User: An arginine sits on a helix of this DUF4145 domain-containing protein, at the site where a nanobody is modelled to dock. How do the two meet?

Target: MDKPFLINAAKNLANSNQPAPSTYVSILEFLRIYAGEKSSFYKQVNNFKNSHEHNAALAKMILKGFITFLENGLTDGISIERKAQMDVVSDILEQANQLLDTKGVHSAAACVLIGASLEEFLRNWVEDKNLDLGNLKPGIDTYTKILKEAELITKQDFKDITSWAGLRNHAAHGEWDLVCDKSKISLMLQGVNLFLRKYST

Starting nanobody: EVQLVESGGGLVQAGESLRLSCAASGSIDDYSLVGWYRQPPGKQREGVAAIFGESDTSYAESVKGRFAISKANAKNTVYLQMNSLRPEDTAVYYCKVASDSDEYWGQGTQVTVSS

This is the structural model for those sequences.
Amino acid sequence: MDKPFLINAAKNLANSNQPAPSTYVSILEFLRIYAGEKSSFYKQVNNFKNSHEHNAALAKMILKGFITFLENGLTDGISIERKAQMDVVSDILEQANQLLDTKGVHSAAACVLIGASLEEFLRNWVEDKNLDLGNLKPGIDTYTKILKEAELITKQDFKDITSWAGLRNHAAHGEWDLVCDKSKISLMLQGVNLFLRKYST
Amino acid sequence: EVQLVESGGGLVQAGESLRLSCAASGSIDDYSLVGWYRQPPGKQREGVAAIFGESDTSYAESVKGRFAISKANAKNTVYLQMNSLRPEDTAVYYCKVASDSDEYWGQGTQVTVSS
Repeated sequence: MDKPFLINAAKNLANSNQPAPSTYVSILEFLRIYAGEKSSFYKQVNNFKNSHEHNAALAKMILKGFITFLENGLTDGISIERKAQMDVVSDILEQANQLLDTKGVHSAAACVLIGASLEEFLRNWVEDKNLDLGNLKPGIDTYTKILKEAELITKQDFKDITSWAGLRNHAAHGEWDLVCDKSKISLMLQGVNLFLRKYST
Repeated sequence: EVQLVESGGGLVQAGESLRLSCAASGSIDDYSLVGWYRQPPGKQREGVAAIFGESDTSYAESVKGRFAISKANAKNTVYLQMNSLRPEDTAVYYCKVASDSDEYWGQGTQVTVSS
């Protein structure tokens, strides 16, 4: 598949006017094929447990984050330099910041996008250090535990990431009435940005 | 995998208090979300209170200021202190723990608040 053609197809899908169930399924299948079943992009969308409309809206936001990876050539499953990885993660986090400032968009959308960015950063870090997952399932909790046991992050980092993972899981599972309110998600975004900056060298 | 058993439910009068407990068969430190949910008669299950990570809490608007969630990691137990109970708090209360891809639920405990 020609990469410019793939990027254009992803952009058209992200801006689709199709009914919500069709939109969700199309994005999920697109991510399964082109991001891979092990990617945080696919896994996040596959785990959404919201209304059809909310699932479609969240799926579009995740797909937009994946388009950024496609545009920067970061989807080949090859280890990337941390600086290039950080530039892409920072761009995705800026998208999350813009969502928080957008009227009519629930903060859950920004929350899932921040979570996806954090998960990809942690996954790449675990891979760069050749740390073994063993029999553990991939995910923020697993990567964070592995990094903590390897003494690559502090006890405070572990606590912070665990809290952010909880907020993301809540948003992904449709528990919006227990609410990731805008101020909580803004603090999450600030915290994630500081965490990434701490470990960007 | 973890099993969750709720206790502390019962029949109380409006204005009274109850404390629910949720005993886990294993460590709850491994989960990024622990919470309480309820299903009122004839309605869908709804969120009541949650702890994200160590101590970051959130509450449904209808229970803010009246309910308090806490956990004791050493006892693998989650609590819900319910004060100033109202008849509309009548429901089966469920405990939940969750990580990225897994969630586990208890079987529930009945809370009935009479006027």

Expert: That arginine, Arg168, forms a salt bridge with the binder's Asp100 in CDR3, while CDR1 and CDR2 lie against the target from Thr162 to Lys184. Numbering is sequential along each chain, without an antibody scheme. All structures and effects on binding are computed, not measured.

User: Each step builds on the best design so far. What does Tyr59→Asn/Asp102→Ser do?

Expert: Predicted binding is reduced, so the starting design stays. In CDR2, Tyr59 only grazes the target's Leu178, while Asp102 in CDR3 pairs with its Lys137. Losing that salt bridge may matter, but the variant has no reliable placement to inspect.

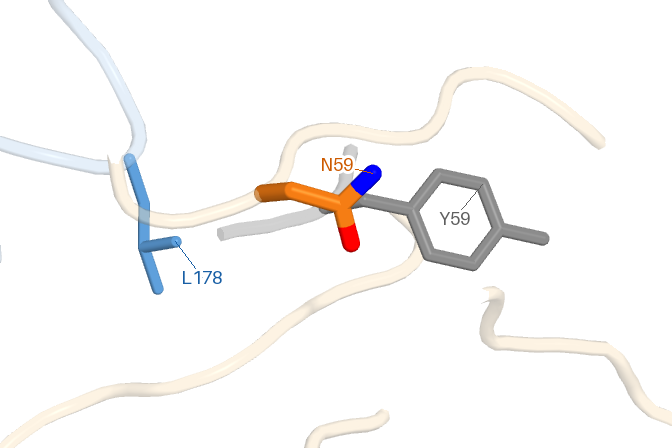
Tyr59→Asn near the target's Leu178, with the old side chain gray, the new one orange and target residues blue. Here and below, any dashes link polar atoms that lie close in one sampled model; the text follows the consensus of the predictions, so the two can differ.

User: And Gly53→Thr/Asp100→Trp?

Expert: The pair is predicted to diminish binding, and its docking is uncertain. Asp100 holds the target's Arg168 and hydrogen-bonds to the backbone of its Ile140 and Asp141, carboxylate chemistry that tryptophan lacks. Threonine also adds bulk in CDR2, beside the target's Thr162 and Ser163.

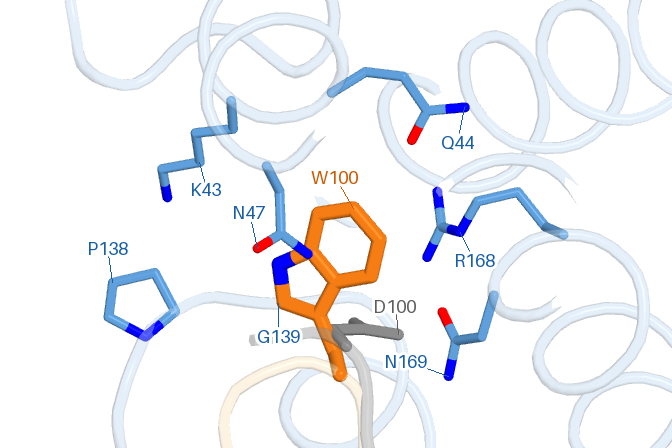
Asp100→Trp near the target's Asn47, Gly139 and Arg168.

User: What about Gly53→Thr/Asp102→Tyr?

Expert: Predicted binding is again reduced, with no dependable arrangement of the complex. Tyrosine removes the charge facing the target's Lys137, and threonine may restrict a loop that needs glycine's flexibility. Either could be responsible.

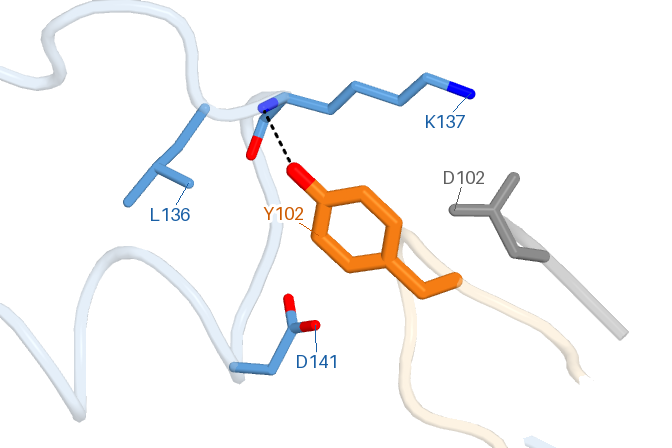
Asp102→Tyr beside the target's Leu136, Lys137 and Asp141.

User: How does Leu33→Ser/Ser101→Phe fare?

Expert: Predicted binding is improved, making this the best design so far. In CDR3, Ser101 hardly reaches the target's Lys137, whereas phenylalanine rests against its Asn47. In CDR1, serine gives up leucine's packing against the target's His170. Elsewhere, the binder's Asp100 is no longer close to the like-charged target Glu119, though its Glu103 loses a salt bridge to target Lys49. Added aromatic surface and eased repulsion plausibly outweigh the losses.

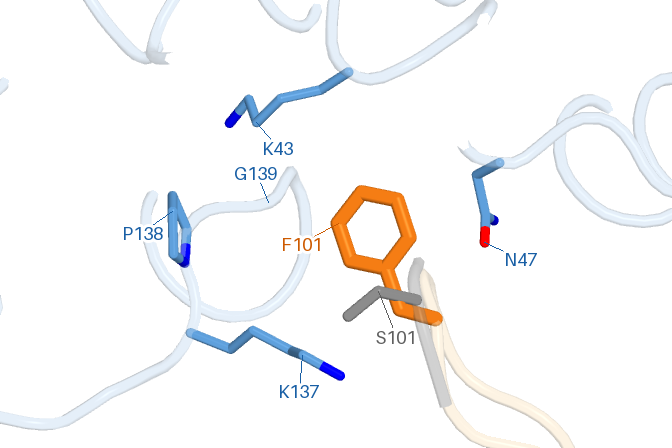
Ser101→Phe among the target's Asn47, Lys137 and Pro138.

User: What comes of Thr57→Asp/Lys96→Arg?

Expert: Predicted binding is essentially unchanged, and neither change is kept. Binder position 57 bonds to the target's Lys184 through backbone, which either residue allows. In CDR3, arginine trades lysine's salt bridge with the target's Glu175 for hydrogen bonds to its Asn169 and His173. Gains and losses seem to balance.

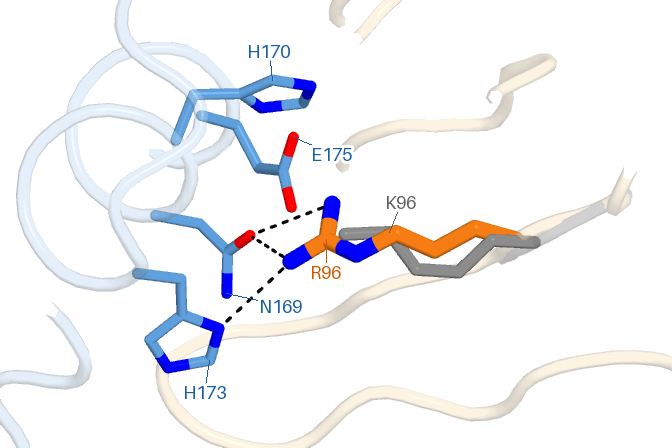
Lys96→Arg near the target's Asn169, His173 and Glu175.

User: And Tyr31→His/Asp100→Met?

Expert: This step is predicted to diminish binding sharply, leaving no trustworthy docking. Tyr31 in CDR1 only brushes the target's Thr162, so the likelier cause is methionine, which cannot reproduce Asp100's salt bridge or side-chain hydrogen bonds.

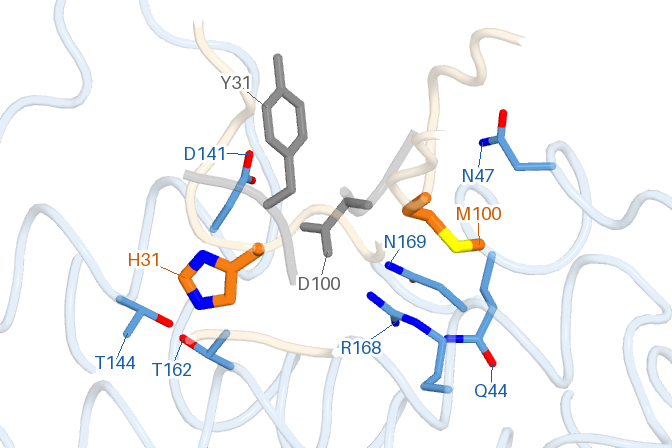
Tyr31→His/Asp100→Met with the target's Asp141, Thr162 and Arg168.

User: What does Ala50→Val/Ser58→Arg do in CDR2?

Expert: It reduces predicted binding. Valine fits more closely against the target's Leu178, and arginine keeps serine's hydrogen bond to that residue's backbone. However, arginine puts a positive charge beside the target's Lys184, which loses its bond to the binder's Thr57. Repulsion there is a reasonable suspect.

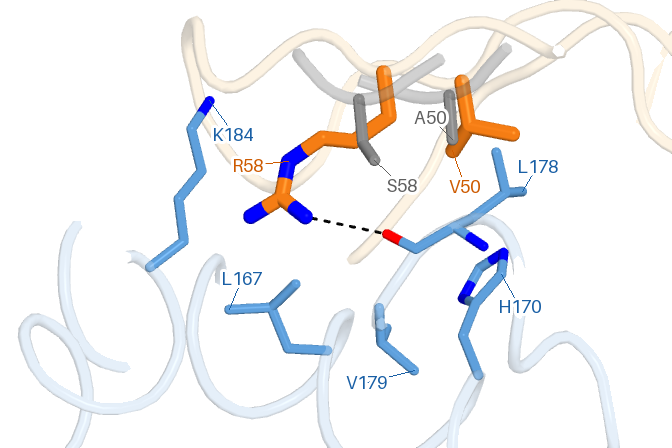
Ala50→Val/Ser58→Arg beside the target's Leu178 and Lys184.

User: How about Asp100→Tyr/Glu103→Asn?

Expert: Predicted binding is reduced. Tyrosine hydrogen-bonds to the target's Glu119 and lies against its Gly139 and Arg168, but the salt bridge and the bond to its Ile140 disappear. Asparagine removes a negative charge near the target's Glu175, apparently without making up the difference.

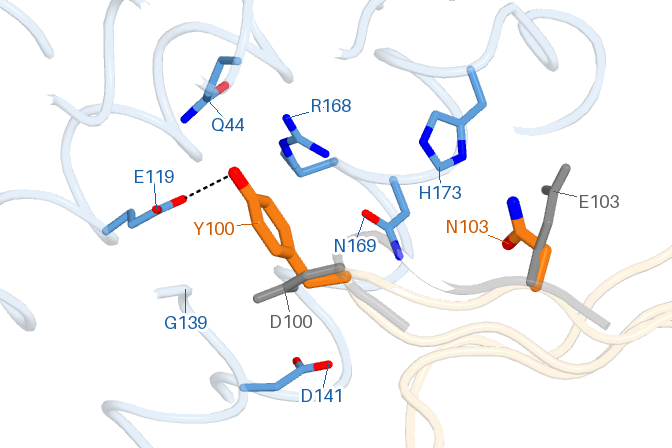
Asp100→Tyr/Glu103→Asn with the target's Glu119, Arg168 and His173.

User: And Phe52→Tyr/Ser58→Ala?

Expert: Predicted binding stays about level, so the pair is set aside. Either ring covers the target's Ser163, Gly166 and Leu167, though tyrosine loses the packing with its His170. Alanine swaps a hydrogen bond for nonpolar contact with the target's Leu178. One salt bridge goes elsewhere and another appears, suggesting an even trade.

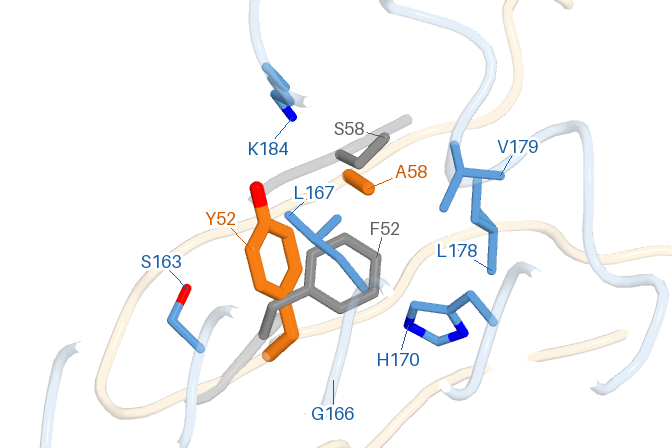
Phe52→Tyr/Ser58→Ala near the target's Gly166, Leu167 and Leu178.

User: What happens with Ser99→Thr/Phe101→Tyr?

Expert: There is little difference in predicted binding, and the best design so far stands. The ring leaves the target's Asn47 for its Lys137 and Pro138, hydrogen-bonding to the proline's backbone. Threonine loses Ser99's backbone bond to the target's Asn169, and the binder's Ser32 slips off target Ala165, perhaps offsetting the gain.

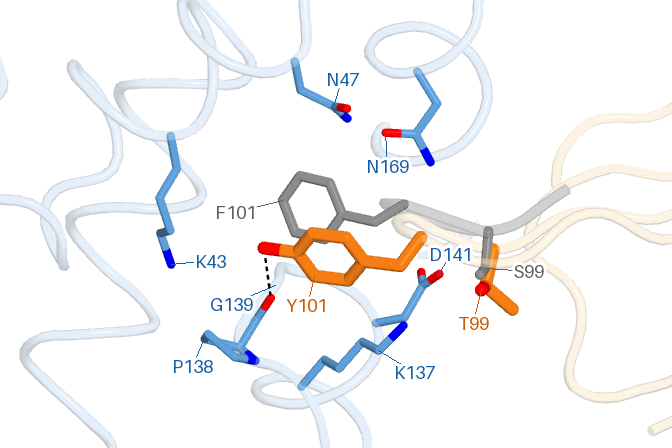
Ser99→Thr/Phe101→Tyr with the target's Lys137, Pro138 and Asn169.

User: And Tyr59→Leu/Phe101→Tyr?

Expert: This combination is predicted to boost binding, and both changes carry forward. Tyr101 again lies along the target's Lys137 and Pro138, where its hydroxyl suits an exposed loop backbone. Binder position 59 stays at the fringe with either residue. The tyrosine is a tempting explanation, but the contacts do not clearly separate this step from the previous one, since the binder's Ser99 also loses its bond here.

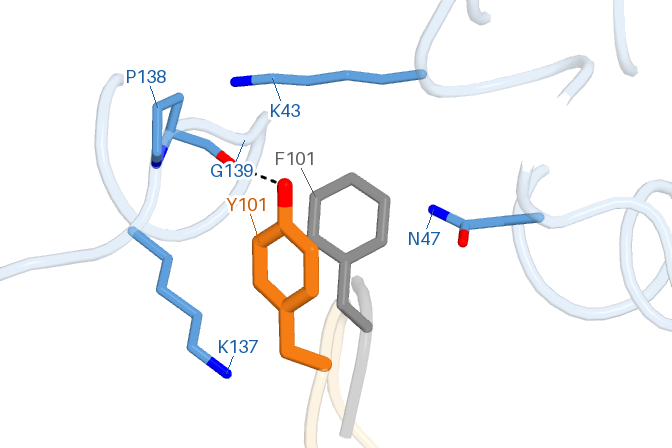
Phe101→Tyr beside the target's Asn47, Lys137 and Pro138.

User: What does Thr57→Glu/Asp100→Phe give?

Expert: Reduced predicted binding. Glutamate preserves the backbone bond to the target's Lys184. Phenylalanine leans on the target's Asn47, Arg168 and Asn169, but forfeits the salt bridge and the bonds to its Ile140 and Asp141. Packing seems a poor substitute for that polar network.

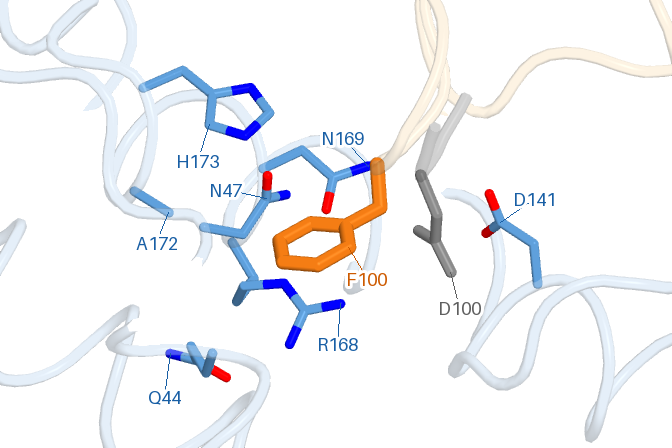
Asp100→Phe among the target's Asn47, Arg168 and Asn169.

User: How does Lys96→Arg/Ser99→Ala fare?

Expert: Binding is predicted to diminish. Arginine keeps the bridge to the target's Glu175 and adds a bond to its His173, while alanine, like serine, makes little contact. Yet the binder's Tyr101 loses its bond to target Pro138, and its Asp100 the bond to target Asn169. The changes may unsettle their CDR3 neighbours.

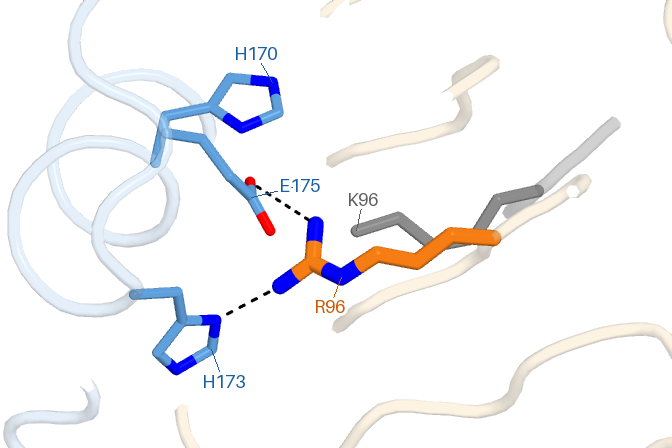
Lys96→Arg near the target's His170, His173 and Glu175.

User: What about Ser32→Asn/Leu59→Tyr?

Expert: Predicted binding is improved, and this becomes the best design so far. In CDR1, asparagine retains serine's contacts with the target's Thr162 and Ala165, adds its Gly166 and hydrogen-bonds to its Asp141. The longer amide is a good donor for an aspartate. The restored Tyr59 remains peripheral, so Asn32 is the likelier contributor, though it is not tested alone.

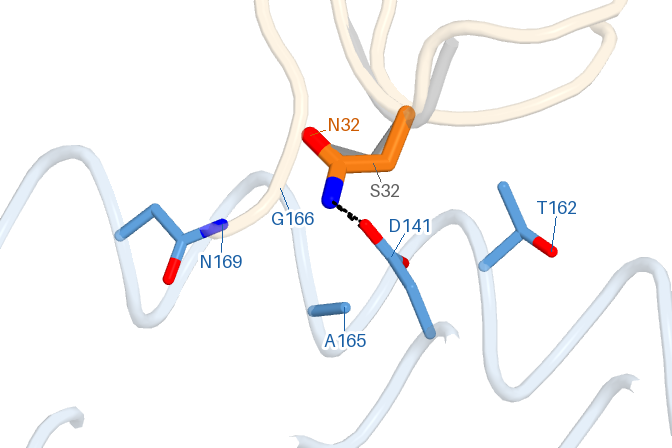
Ser32→Asn with the target's Asp141, Thr162, Ala165 and Gly166.

User: And Asp100→His/Tyr101→Glu?

Expert: Predicted binding is greatly reduced. Histidine offers the target's Arg168 a hydrogen bond in place of a salt bridge, and glutamate scarcely meets the target's Pro138, which tyrosine holds. Moving the negative charge along by one residue appears to weaken both contacts.

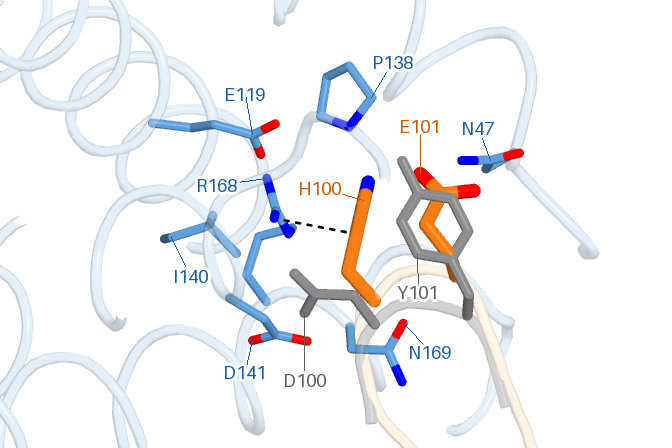
Asp100→His/Tyr101→Glu near the target's Pro138, Asp141 and Arg168.

User: What follows from Gly53→His/Asp100→Asn?

Expert: A large drop in predicted binding, with no credible placement. Asparagine has roughly aspartate's shape without its charge, which suggests that charge matters beside the target's Arg168. But histidine could also crowd the target's Thr162 and Ser163, which glycine just skims.

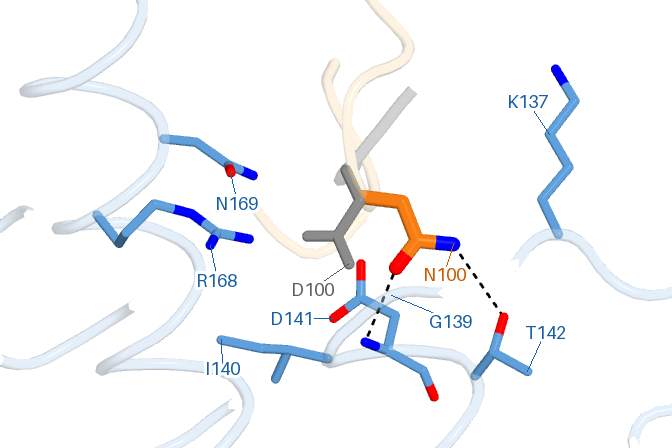
Asp100→Asn beside the target's Ile140, Asp141 and Arg168.

User: How about Ser33→Gln/Tyr101→Phe?

Expert: Together they are predicted to diminish binding severely. Glutamine reaches farther than serine and bonds to the target's His170 and Glu175, but the binder's Tyr37 loses its own bond to that histidine, and its Asp56 loses the bridge to target Lys184. Phenylalanine, lacking the hydroxyl, leaves the target's Pro138 for its Gly139. The new bonds seem to cost established ones.

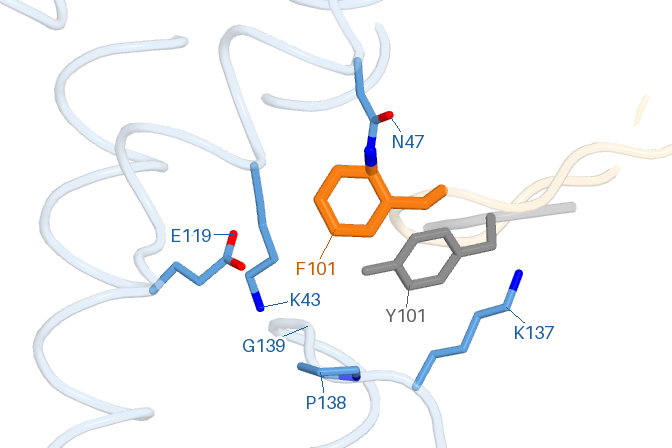
Tyr101→Phe with the target's Lys137, Pro138 and Gly139.

User: And Ser58→Lys/Tyr101→Ile?

Expert: Predicted binding falls steeply, and the docking is too uncertain to read. Lysine might be repelled by the target's Lys184, as suspected for arginine, while isoleucine has neither the ring nor the hydroxyl that meets the target's Pro138.

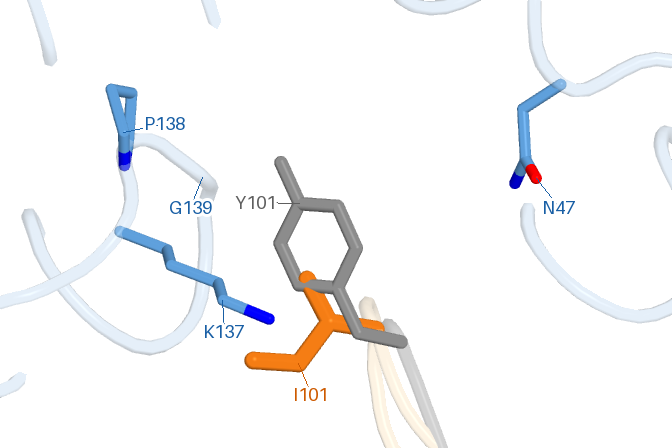
Tyr101→Ile near the target's Asn47, Lys137 and Pro138.

User: Which design is best overall?

Expert: The one carrying Ser32→Asn/Leu33→Ser/Ser101→Tyr. Its predicted binding is greatly improved over the start, and its interface is modelled with confidence.

Final nanobody: EVQLVESGGGLVQAGESLRLSCAASGSIDDYNSVGWYRQPPGKQREGVAAIFGESDTSYAESVKGRFAISKANAKNTVYLQMNSLRPEDTAVYYCKVASDYDEYWGQGTQVTVSS

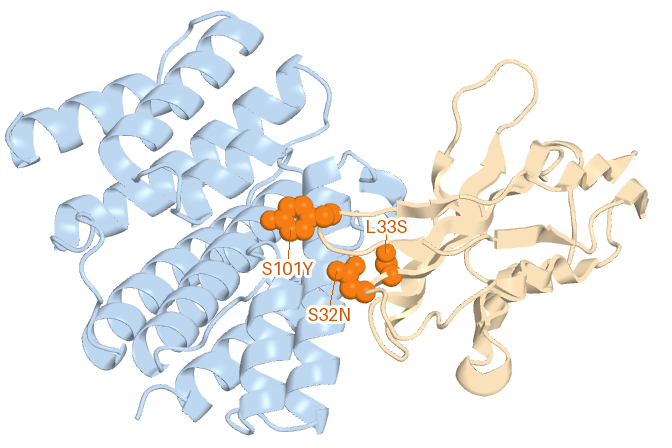
The final complex, with the target pale blue, the binder pale orange and side chains that differ from the start as orange spheres.

User: What does this target want from a binder?

Expert: The predictions favor aspartate at binder position 100, facing the target's Arg168 and the backbone of its Ile140 and Asp141. They also favor tyrosine at 101 against the target's Pro138 loop, asparagine at 32 reaching its Asp141, and a small serine at 33. Changes come in pairs, so these individual preferences are inferences.

Around that core, an aromatic ring at binder position 52 covers the target's helix near Gly166, and framework Tyr37 bonds to the target's His170 and Glu175. The binder's Glu54, Asp56 and Lys96 meet opposite charges on the target's Lys159, Lys184 and Glu175, respectively.

On the binder, the predictions argue against replacing Asp100, placing positive charge at 58, or putting glutamate or isoleucine at 101. More tentatively, they discourage enlarging Gly53, using glutamine at 33, or removing the charge of Asp102.